Biochemist: The target is a hydrogenase maturation protease from Nitrospira sp., or possibly one domain of it: MLSPIKIIGLGNIVRGDDAIGYLVLQELQRNDQFPLSLVNGGIAGLNLLYELEGMDAVILIDAVSSQSEAGTIHRLTIPQDWGKIRQWTWSSSVTSTHAFGLGEALTLAETLGILPPQTVIYGIELGTVTIGNSMSPGVEESIQTVATQIIAEAGPFSHA

The starting design is a 63-residue minibinder: MSKKFEKELLEFMNSPEFLKDPKGRKRKAAEFLYDFRQENNLDSEEFEEILKVAKEVLERYEQ

Predicted structure:
């Protein structure tokens, strides 16, 4: 049985700290305690809204730039943290002034009433962007921490 | 911008395609709003502004 919480990793799968969502999903895939509902969401656009539709609970994972130290873990909830969600630079929104970013996607979802009531965002603060397998040390440790926390949060819904 | 947006939104919401498919309305509205942002080169602040208008209009429609 899959958990009723959908876990969506965001970002680019081949770039260092930009691949954080994917790497957390890889860590979660090693979990053998109960099945998890894992989705690679890629760039936060209309496809993200399609993944949110019909869900009561989601966990989003993305890299973020907020002037904190690399590897800082931000656990954000809605509506409490809308200010941060809309102001911060998420990995999926870094490319241009016309980029459709995570803050805009979630605001659109909220406007249309498709944002799940239980929406959690884990943002891991960006470090150095490196092509390949390199990862800033603090960020690598934070991947494990976020995966552990997500398993704890998803556990009650995994009963078969 | 707000007047142009509200006119276009109301025309969209009165379209046969939108009205005939109640289950698909949220997806169609998402596509309309995304397209409006891209076609008019709105920045994030401008997009938030039109989304506030959209929320008010959509709430009236559903009541």
């Amino acid at each position: 049985m899959l958990s009723p919480i959908k876990i969506i990793g965001l970002g680019n799968i081949v770039r260092g700290d930009d691949a954080i969502g994917y790497l957390v999903l890889q860590e979660l895939q090693r979990n053998d305690q109960f099945p998890l509902s894992l989705v690679n969401g890629g760039i936060a656009g209309l496809n993200l809204l399609y993944e949110l539709e019909g869900m009561d609970a989601v966990i989003l994972i993305d890299a973020v730039s907020s002037q904190s130290e690399a590897g800082t873990i931000h656990r954000l909830t809605i509506p409490q943290d809308w200010g941060k969600i809309r102001q911060w630079t998420w990995s999926s929104s870094v490319t241009s002034t016309h980029a459709f970013g995570l803050g805009e996607a979630l605001t659109l979802a909220e406007t249309l009433g498709i944002l799940p009531p239980q929406t959690v965002i884990y943002g891991i603060e960006l470090g150095t962007v490196t092509i390949g397998n390199s990862m800033s040390p603090g960020v690598e440790e934070s991947i494990q921490t976020v995966a552990t926390q997500i398993i704890a949060e998803a556990g009650p819904f995994s009963h078969a | 911008m707000s007047k142009k947006f509200e006119k276009e939104l109301l025309e969209f919401m009165n379209s046969p395609e939108f009205l005939k498919d109640p289950k698909g309305r949220k997806r169609k509205a998402a596509e309309f709003l995304y397209d409006f942002r891209q076609e008019n080169n709105l920045d994030s602040e401008e997009f938030e502004e039109i989304l506030k208008v959209a929320k008010e209009v959509l709430e009236r429609y559903e009541q």

Where do they meet?

Structural biologist: Binder helices 3 and 4 lie against a largely helical surface, where target L46, F100, L108 and L112 form a hydrophobic patch bordered by the charged E53, R86, E104 and E110. All structures and changes in binding here are predictions, not measurements.

Biochemist: The first trial is L33R+L51P. Binder L33 rests against target L108 and L112, and binder L51 against target T107, L108 and T111. What happens?

Structural biologist: Predicted affinity is far lower, so the starting design remains our baseline, the best design so far. No reliable pose emerges. Arginine probably buries a charge and proline probably distorts helix 4, but their effects cannot be separated.

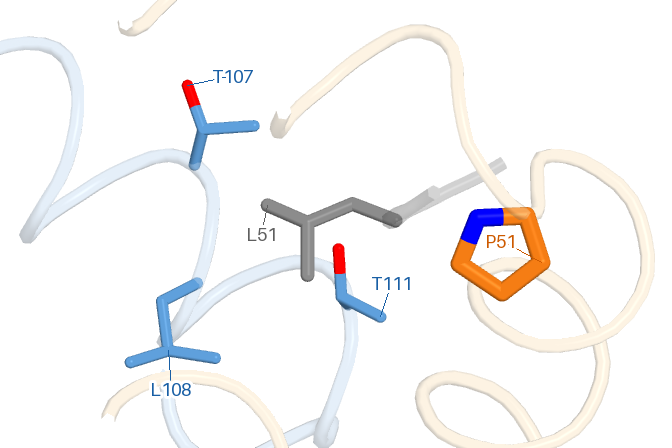
L51P, overlaid on the baseline pose, with the old side chain gray, the new one orange, and target T107, L108 and T111 blue. The close-ups each come from a single predicted structure, whose polar contacts are dashed; the text counts only contacts that most of the models share.

Biochemist: What about E62L? This loop glutamate near the binder's end has no consistent target contact.

Structural biologist: It is predicted to boost binding and joins the baseline. The leucine settles against target L112, likely extending the hydrophobic interface enough to outweigh a lost salt bridge between binder K55 and target E110.

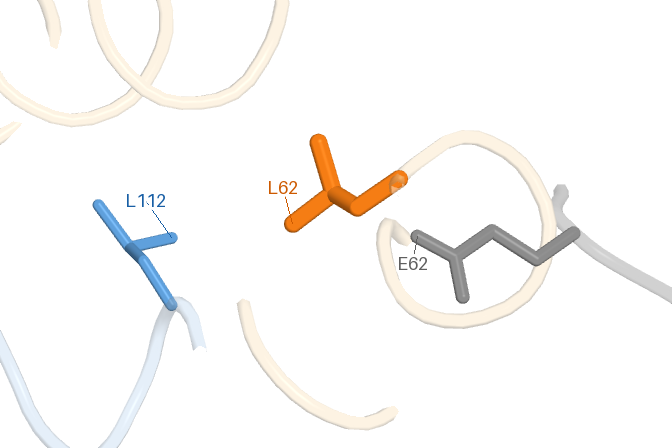
E62L beside target L112, with the earlier binder overlaid on the variant's pose.

Biochemist: Next is E31A+E48Y. In helix 3, binder E31 contacts target L46 and hydrogen-bonds to target Y50. In helix 4, binder E48 only grazes target R86.

Structural biologist: The pair is predicted to be helpful, and both are carried forward with E62L. The alanine just brushes target L46, while the tyrosine lies against target R86, E104 and T107 and hydrogen-bonds to the E104 backbone. Binder K55 also regains its salt bridge. The ring plausibly adds contact area while removing an acid near target E104, though neither mutation is tested alone.

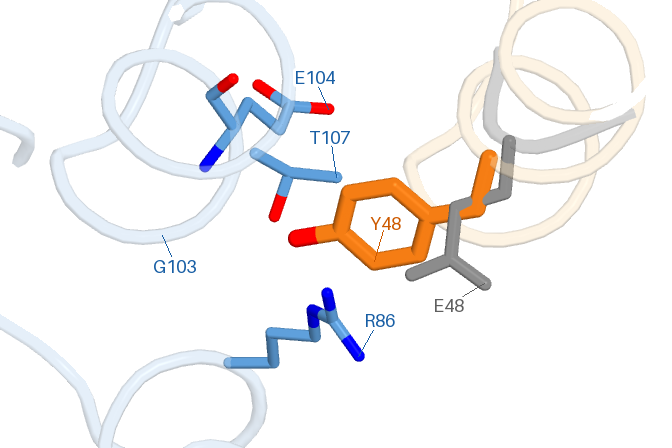
E48Y with target R86, G103, E104 and T107.

Biochemist: And D43M+L51Q? Binder D43, in a loop, skims target E104, while binder L51 sits against target T107, L108 and T111.

Structural biologist: They are predicted to diminish binding sharply and are dropped. Methionine finds no lasting partner. Glutamine keeps target L108 and hydrogen-bonds to target T111, but binder A29 loses target L112, and binder R37 loses target H98 and F100. I suspect the cost of burying a polar amide, although D43M may contribute.

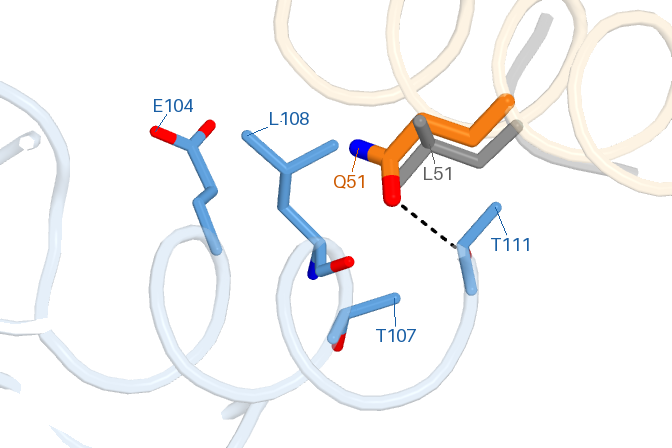
L51Q with target E104, T107, L108 and T111.

Biochemist: How does A29S+R37G fare, in helix 3? Binder A29 touches target L112. Binder R37 hydrogen-bonds to the target backbone at H98 and A99, leans on target F100 and forms a salt bridge with target E104.

Structural biologist: The pair is predicted to be harmless but no improvement, so the baseline stays. Serine still touches target L112. Glycine gives up the arginine's contacts, and binder N41 loses target H98. Binder S44 stops packing against target E104 but gains a hydrogen bond to the target A99 backbone, which may compensate. The arginine's network seems less important than it looks.

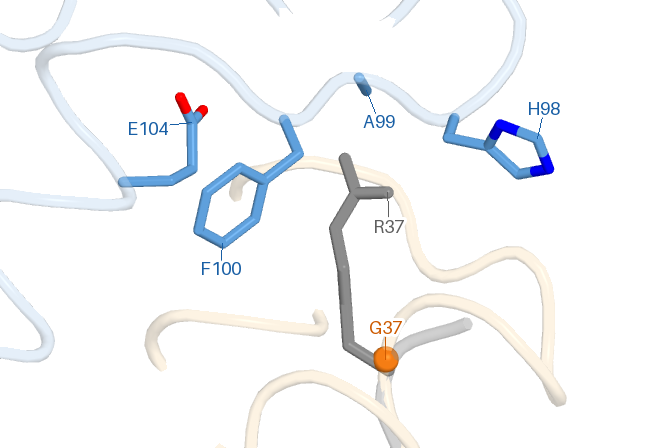
R37G with target H98, A99, F100 and E104.

Biochemist: Then Y48H+K55H, in helix 4. Binder Y48 covers target R86, E104 and T107, and binder K55 pairs with target E110.

Structural biologist: Predicted affinity is much lower, and neither is kept. Binder H48 only skims target R86 and T107, while binder H55 hydrogen-bonds to the target T111 backbone in place of the salt bridge. Since E62L improves the prediction despite losing that bridge, the smaller ring at position 48 is the likelier cause.

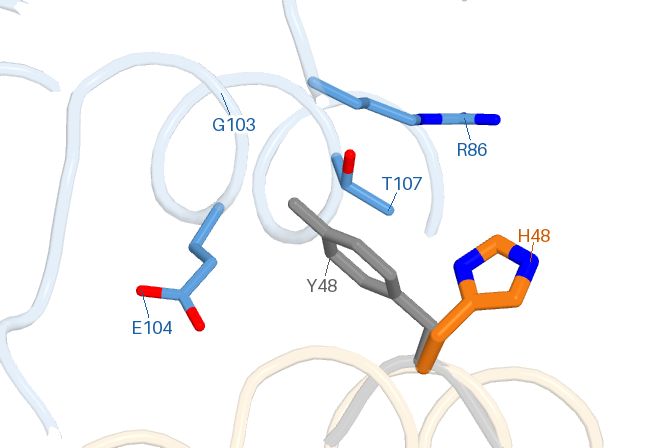
Y48H with target R86, G103, E104 and T107.

Biochemist: What of Y34K+R37I? Binder Y34, in helix 3, lies against target L46 and F100, and binder R37 engages target H98, A99, F100 and E104.

Structural biologist: This is predicted to be very harmful and is discarded. The binder cannot be placed with confidence. Given that R37G is tolerated alongside A29S, suspicion falls on trading an aromatic ring for a charge beside hydrophobic residues. Isoleucine could carry its own penalty, however.

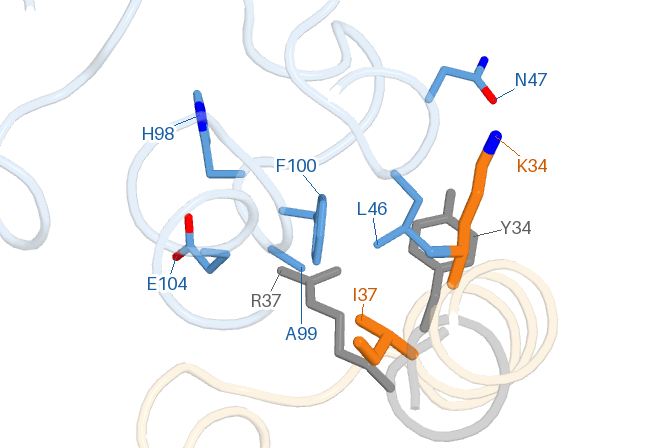
Y34K+R37I with target L46, H98, A99, F100 and E104.

Biochemist: Now L51A alone, at the leucine facing target T107, L108 and T111?

Structural biologist: It is predicted to diminish binding greatly, so leucine stays. Alanine hardly reaches the two threonines. Binder A30 and Y48 pick up contacts, but binder A29 and L33 lose target L112, and binder K26 loses its bond to target G113. Leucine probably fills a space that helps seat the neighboring helix too.

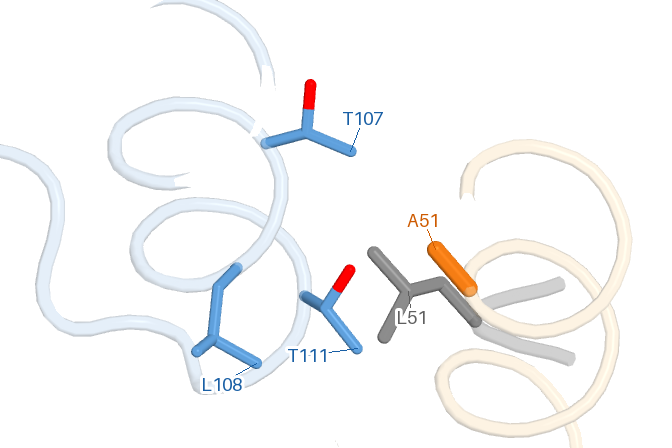
L51A with target T107, L108 and T111.

Biochemist: And K26H? This helix 3 lysine hydrogen-bonds to the target G113 backbone and runs along target I114.

Structural biologist: Predicted affinity falls steeply, and the baseline stands. With no trustworthy pose, I can only infer that histidine, shorter and mostly neutral, cannot reach the backbone where the target helix ends as a flexible, positive side chain can.

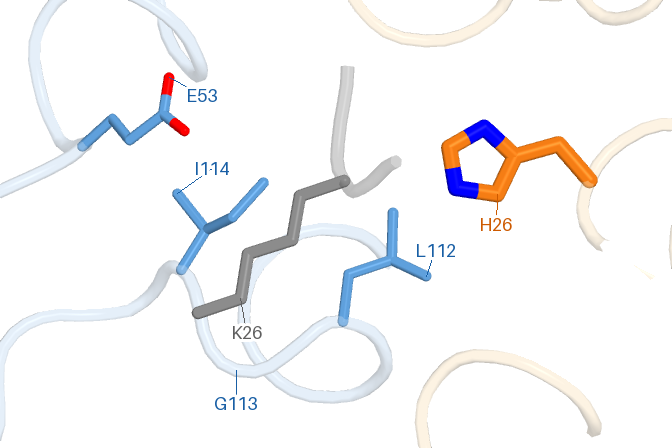
K26H, overlaid on the baseline pose, with target E53, L112, G113 and I114.

Biochemist: What does Q38M do? Binder Q38, in helix 3, hydrogen-bonds to the target H98 backbone.

Structural biologist: Predicted binding is about the same, and the mutation is not adopted. Methionine lightly touches target H98 and F100. Binder N41 loses its hydrogen bond to that histidine, while binder R37 gains packing against it. These polar bonds probably add little, perhaps because water can replace them.

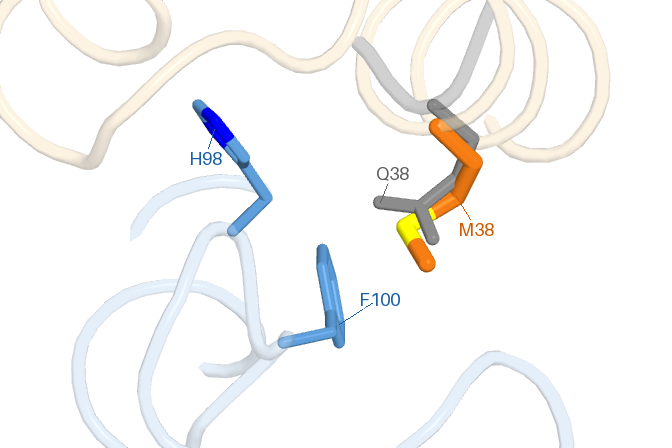
Q38M with target H98 and F100.

Biochemist: Next comes F47A. From helix 4, the ring contacts target F100, E104 and L108.

Structural biologist: That is predicted to be highly harmful, so phenylalanine remains. The variant has no dependable bound arrangement. Removing the ring likely leaves a cavity in the middle of the hydrophobic interface.

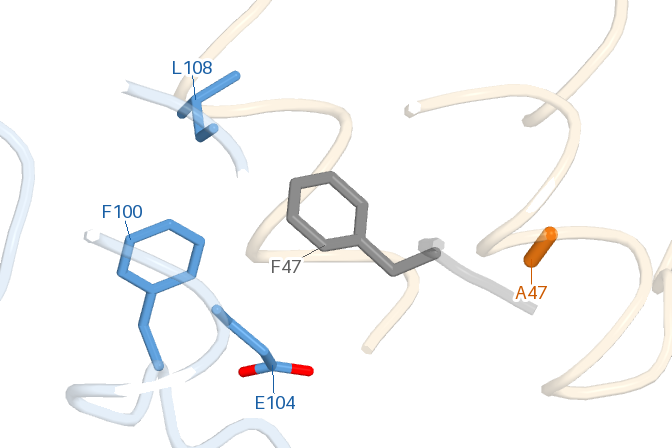
F47A, overlaid on the baseline pose, with target F100, E104 and L108.

Biochemist: How about R27Q? This helix 3 arginine rests on target Y50 and forms a salt bridge with target E53.

Structural biologist: It is predicted to be harmless, with no gain to carry forward. Glutamine contacts target L49 and Y50 and hydrogen-bonds to target E53 and the L49 backbone. Neutral polar contacts apparently substitute for the charge pair.

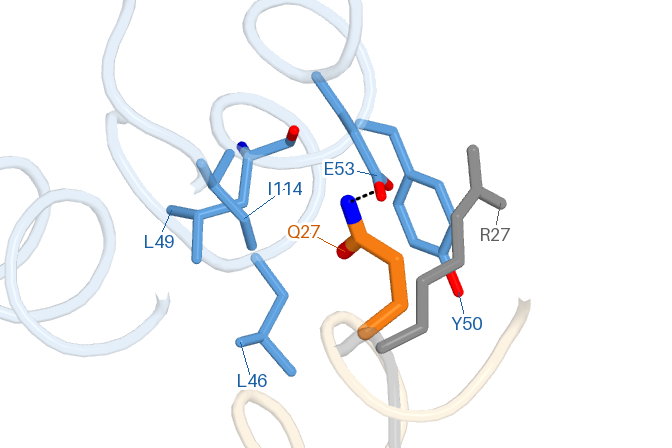
R27Q with target L49, Y50 and E53.

Biochemist: And K26R, at the lysine that meets target G113 and I114?

Structural biologist: Predicted affinity is essentially unchanged, and the baseline keeps lysine. Arginine still lies along target I114 and hydrogen-bonds to the target L112 backbone instead. Taken with K26H, this suggests a need for a long, positive donor, which suits the free carbonyls at the end of a helix.

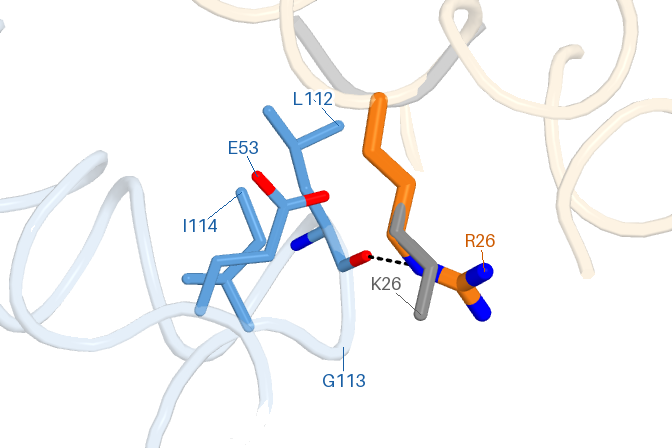
K26R with target E53, L112, G113 and I114.

Biochemist: Then F47R+Y48D. Binder F47 meets target F100, E104 and L108, and binder Y48 meets target R86, E104 and T107.

Structural biologist: Together they are predicted to diminish binding severely, and both are dropped. No convincing pose is available. Arginine probably puts a charge into the hydrophobic patch, and aspartate may repel target E104, but the blame cannot be divided.

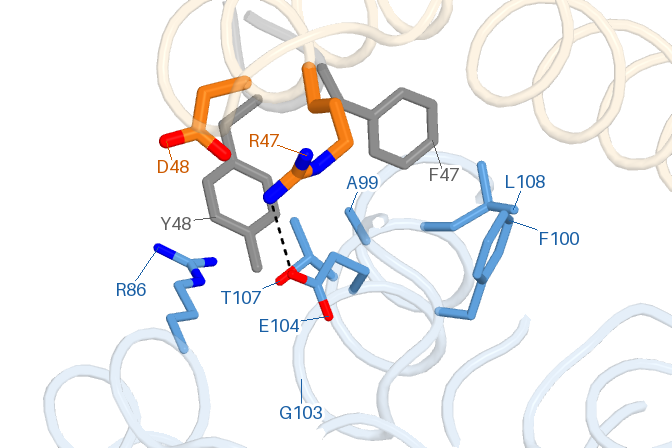
F47R+Y48D with target R86, F100, E104, T107 and L108.

Biochemist: What happens with A30E? This helix 3 alanine lightly touches target L46, L49, L108 and L112.

Structural biologist: Predicted affinity is far lower, so alanine stays. Glutamate presses against target L46, L49 and L112, but binder K26 loses its bond to target G113, and binder A29 and L33 lose target L112. A larger, charged group among leucines likely pays to shed water and displaces its neighbors. Closer contact need not be favorable.

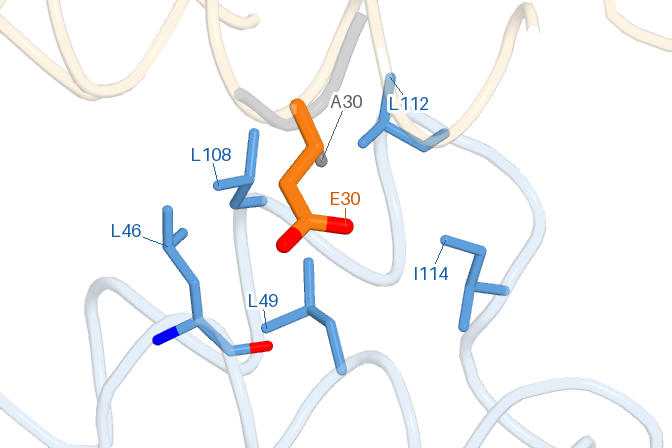
A30E with target L46, L49, L108 and L112.

Biochemist: And N41D? This loop asparagine touches target H98 and hydrogen-bonds to it.

Structural biologist: The swap is predicted to be neutral and is not kept. Aspartate preserves both interactions, presumably because its shape is so similar. The salt bridge from binder K55 to target E110 disappears, again without evident cost.

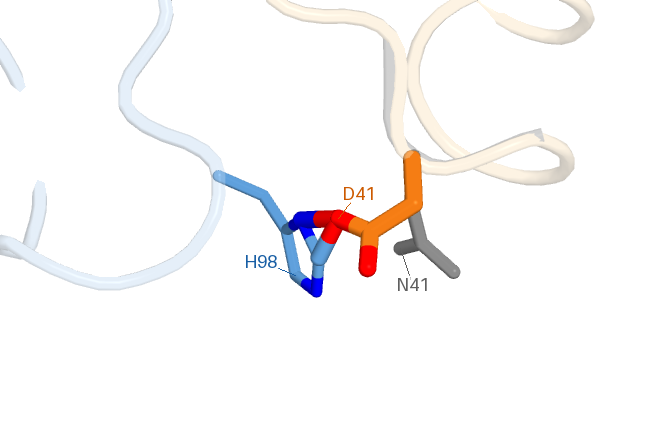
N41D with target H98.

Biochemist: What about A30G+L58I? Binder A30 brushes target L46, L49, L108 and L112, and binder L58, in helix 4, just reaches target L112.

Structural biologist: The pair is predicted to be harmful, though less so than A30E, and the baseline holds. Both new residues make only glancing contacts. Binder A29 and L33 lose target L112, and binder K55 loses its salt bridge. Glycine may loosen helix 3, or the branched isoleucine may alter packing; this trial cannot tell which.

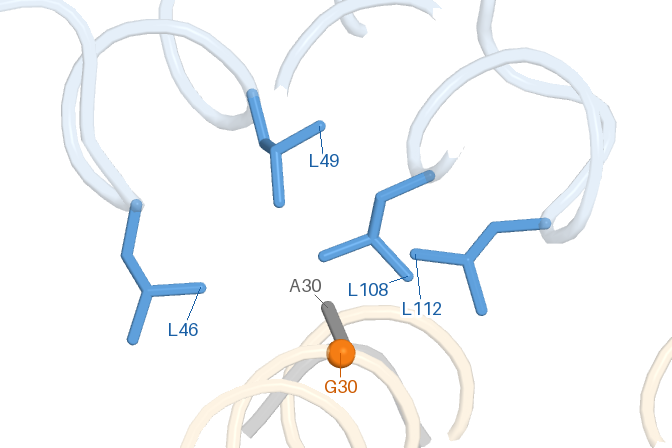
A30G with target L46, L49, L108 and L112.

Biochemist: Now R37K, at the arginine that engages target H98, A99, F100 and E104?

Structural biologist: Predicted binding hardly moves, so arginine stays. Lysine keeps target F100 and the bond to the target A99 backbone, but loses the H98 bond and the E104 salt bridge. As with glycine here, those interactions appear dispensable.

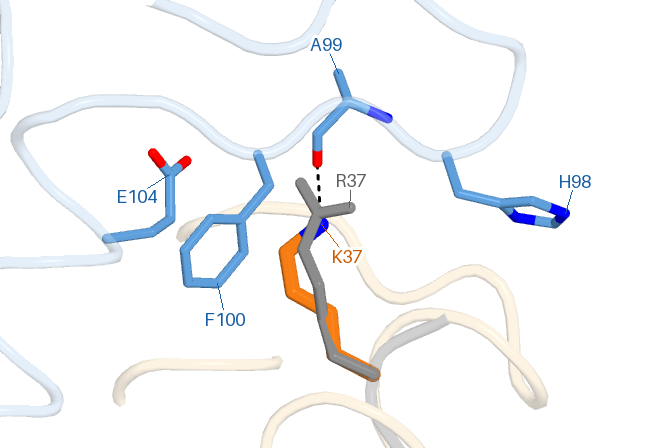
R37K with target H98, A99, F100 and E104.

Biochemist: And L51F, where the leucine contacts target T107, L108 and T111?

Structural biologist: It is predicted to diminish binding drastically and is rejected. The binder's placement becomes uncertain. The rigid ring is probably too bulky. Together with the alanine, glutamine and proline variants, this suggests that size and shape matter here as well as hydrophobicity.

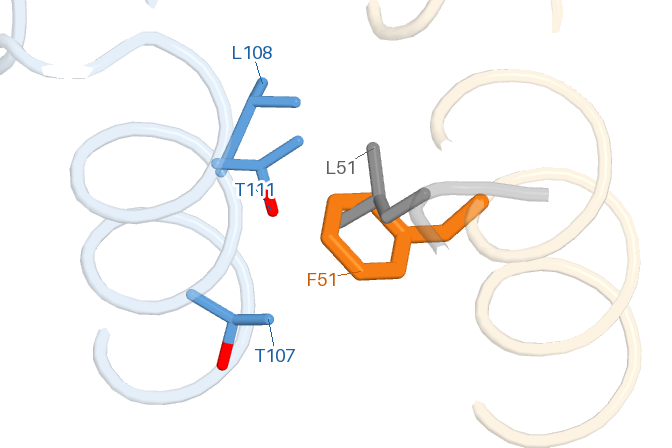
L51F with target T107, L108 and T111.

Biochemist: Which design comes out best overall?

Structural biologist: E31A+E48Y+E62L, with a confidently modelled interface and far higher predicted affinity than the start: MSKKFEKELLEFMNSPEFLKDPKGRKRKAAAFLYDFRQENNLDSEEFYEILKVAKEVLERYLQ

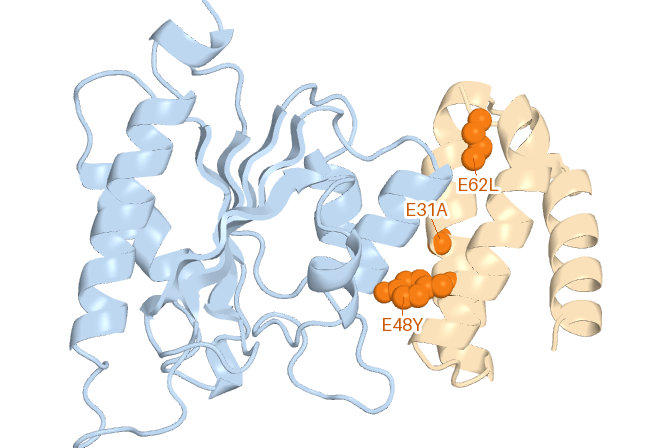
The final complex, with the target pale blue, the binder pale orange, and the side chains changed by E31A+E48Y+E62L as orange spheres.

Biochemist: So what does this target want from a binder?

Structural biologist: The predictions favor a closely fitted hydrophobic face over target L46, F100, L108 and L112. Single mutations make the clearest case for the binder's aromatic F47, medium-sized L51 and small A30, plus a long, positive lysine or arginine at position 26. A leucine at binder position 62 adds useful contact with target L112. Paired mutations also point, less conclusively, to hydrophobic L33 and aromatic Y34 and Y48 on the binder.

Binder positions 27, 37, 38 and 41 accept some substitutions, and the salt bridges to target E53, E104 and E110 each seem expendable. The predictions disfavor charged or polar groups in the hydrophobic face, shrinking binder F47, shrinking or enlarging binder L51, and histidine at position 26. Proline at 51 and glycine at 30, each tried only in a pair, are probably best avoided too.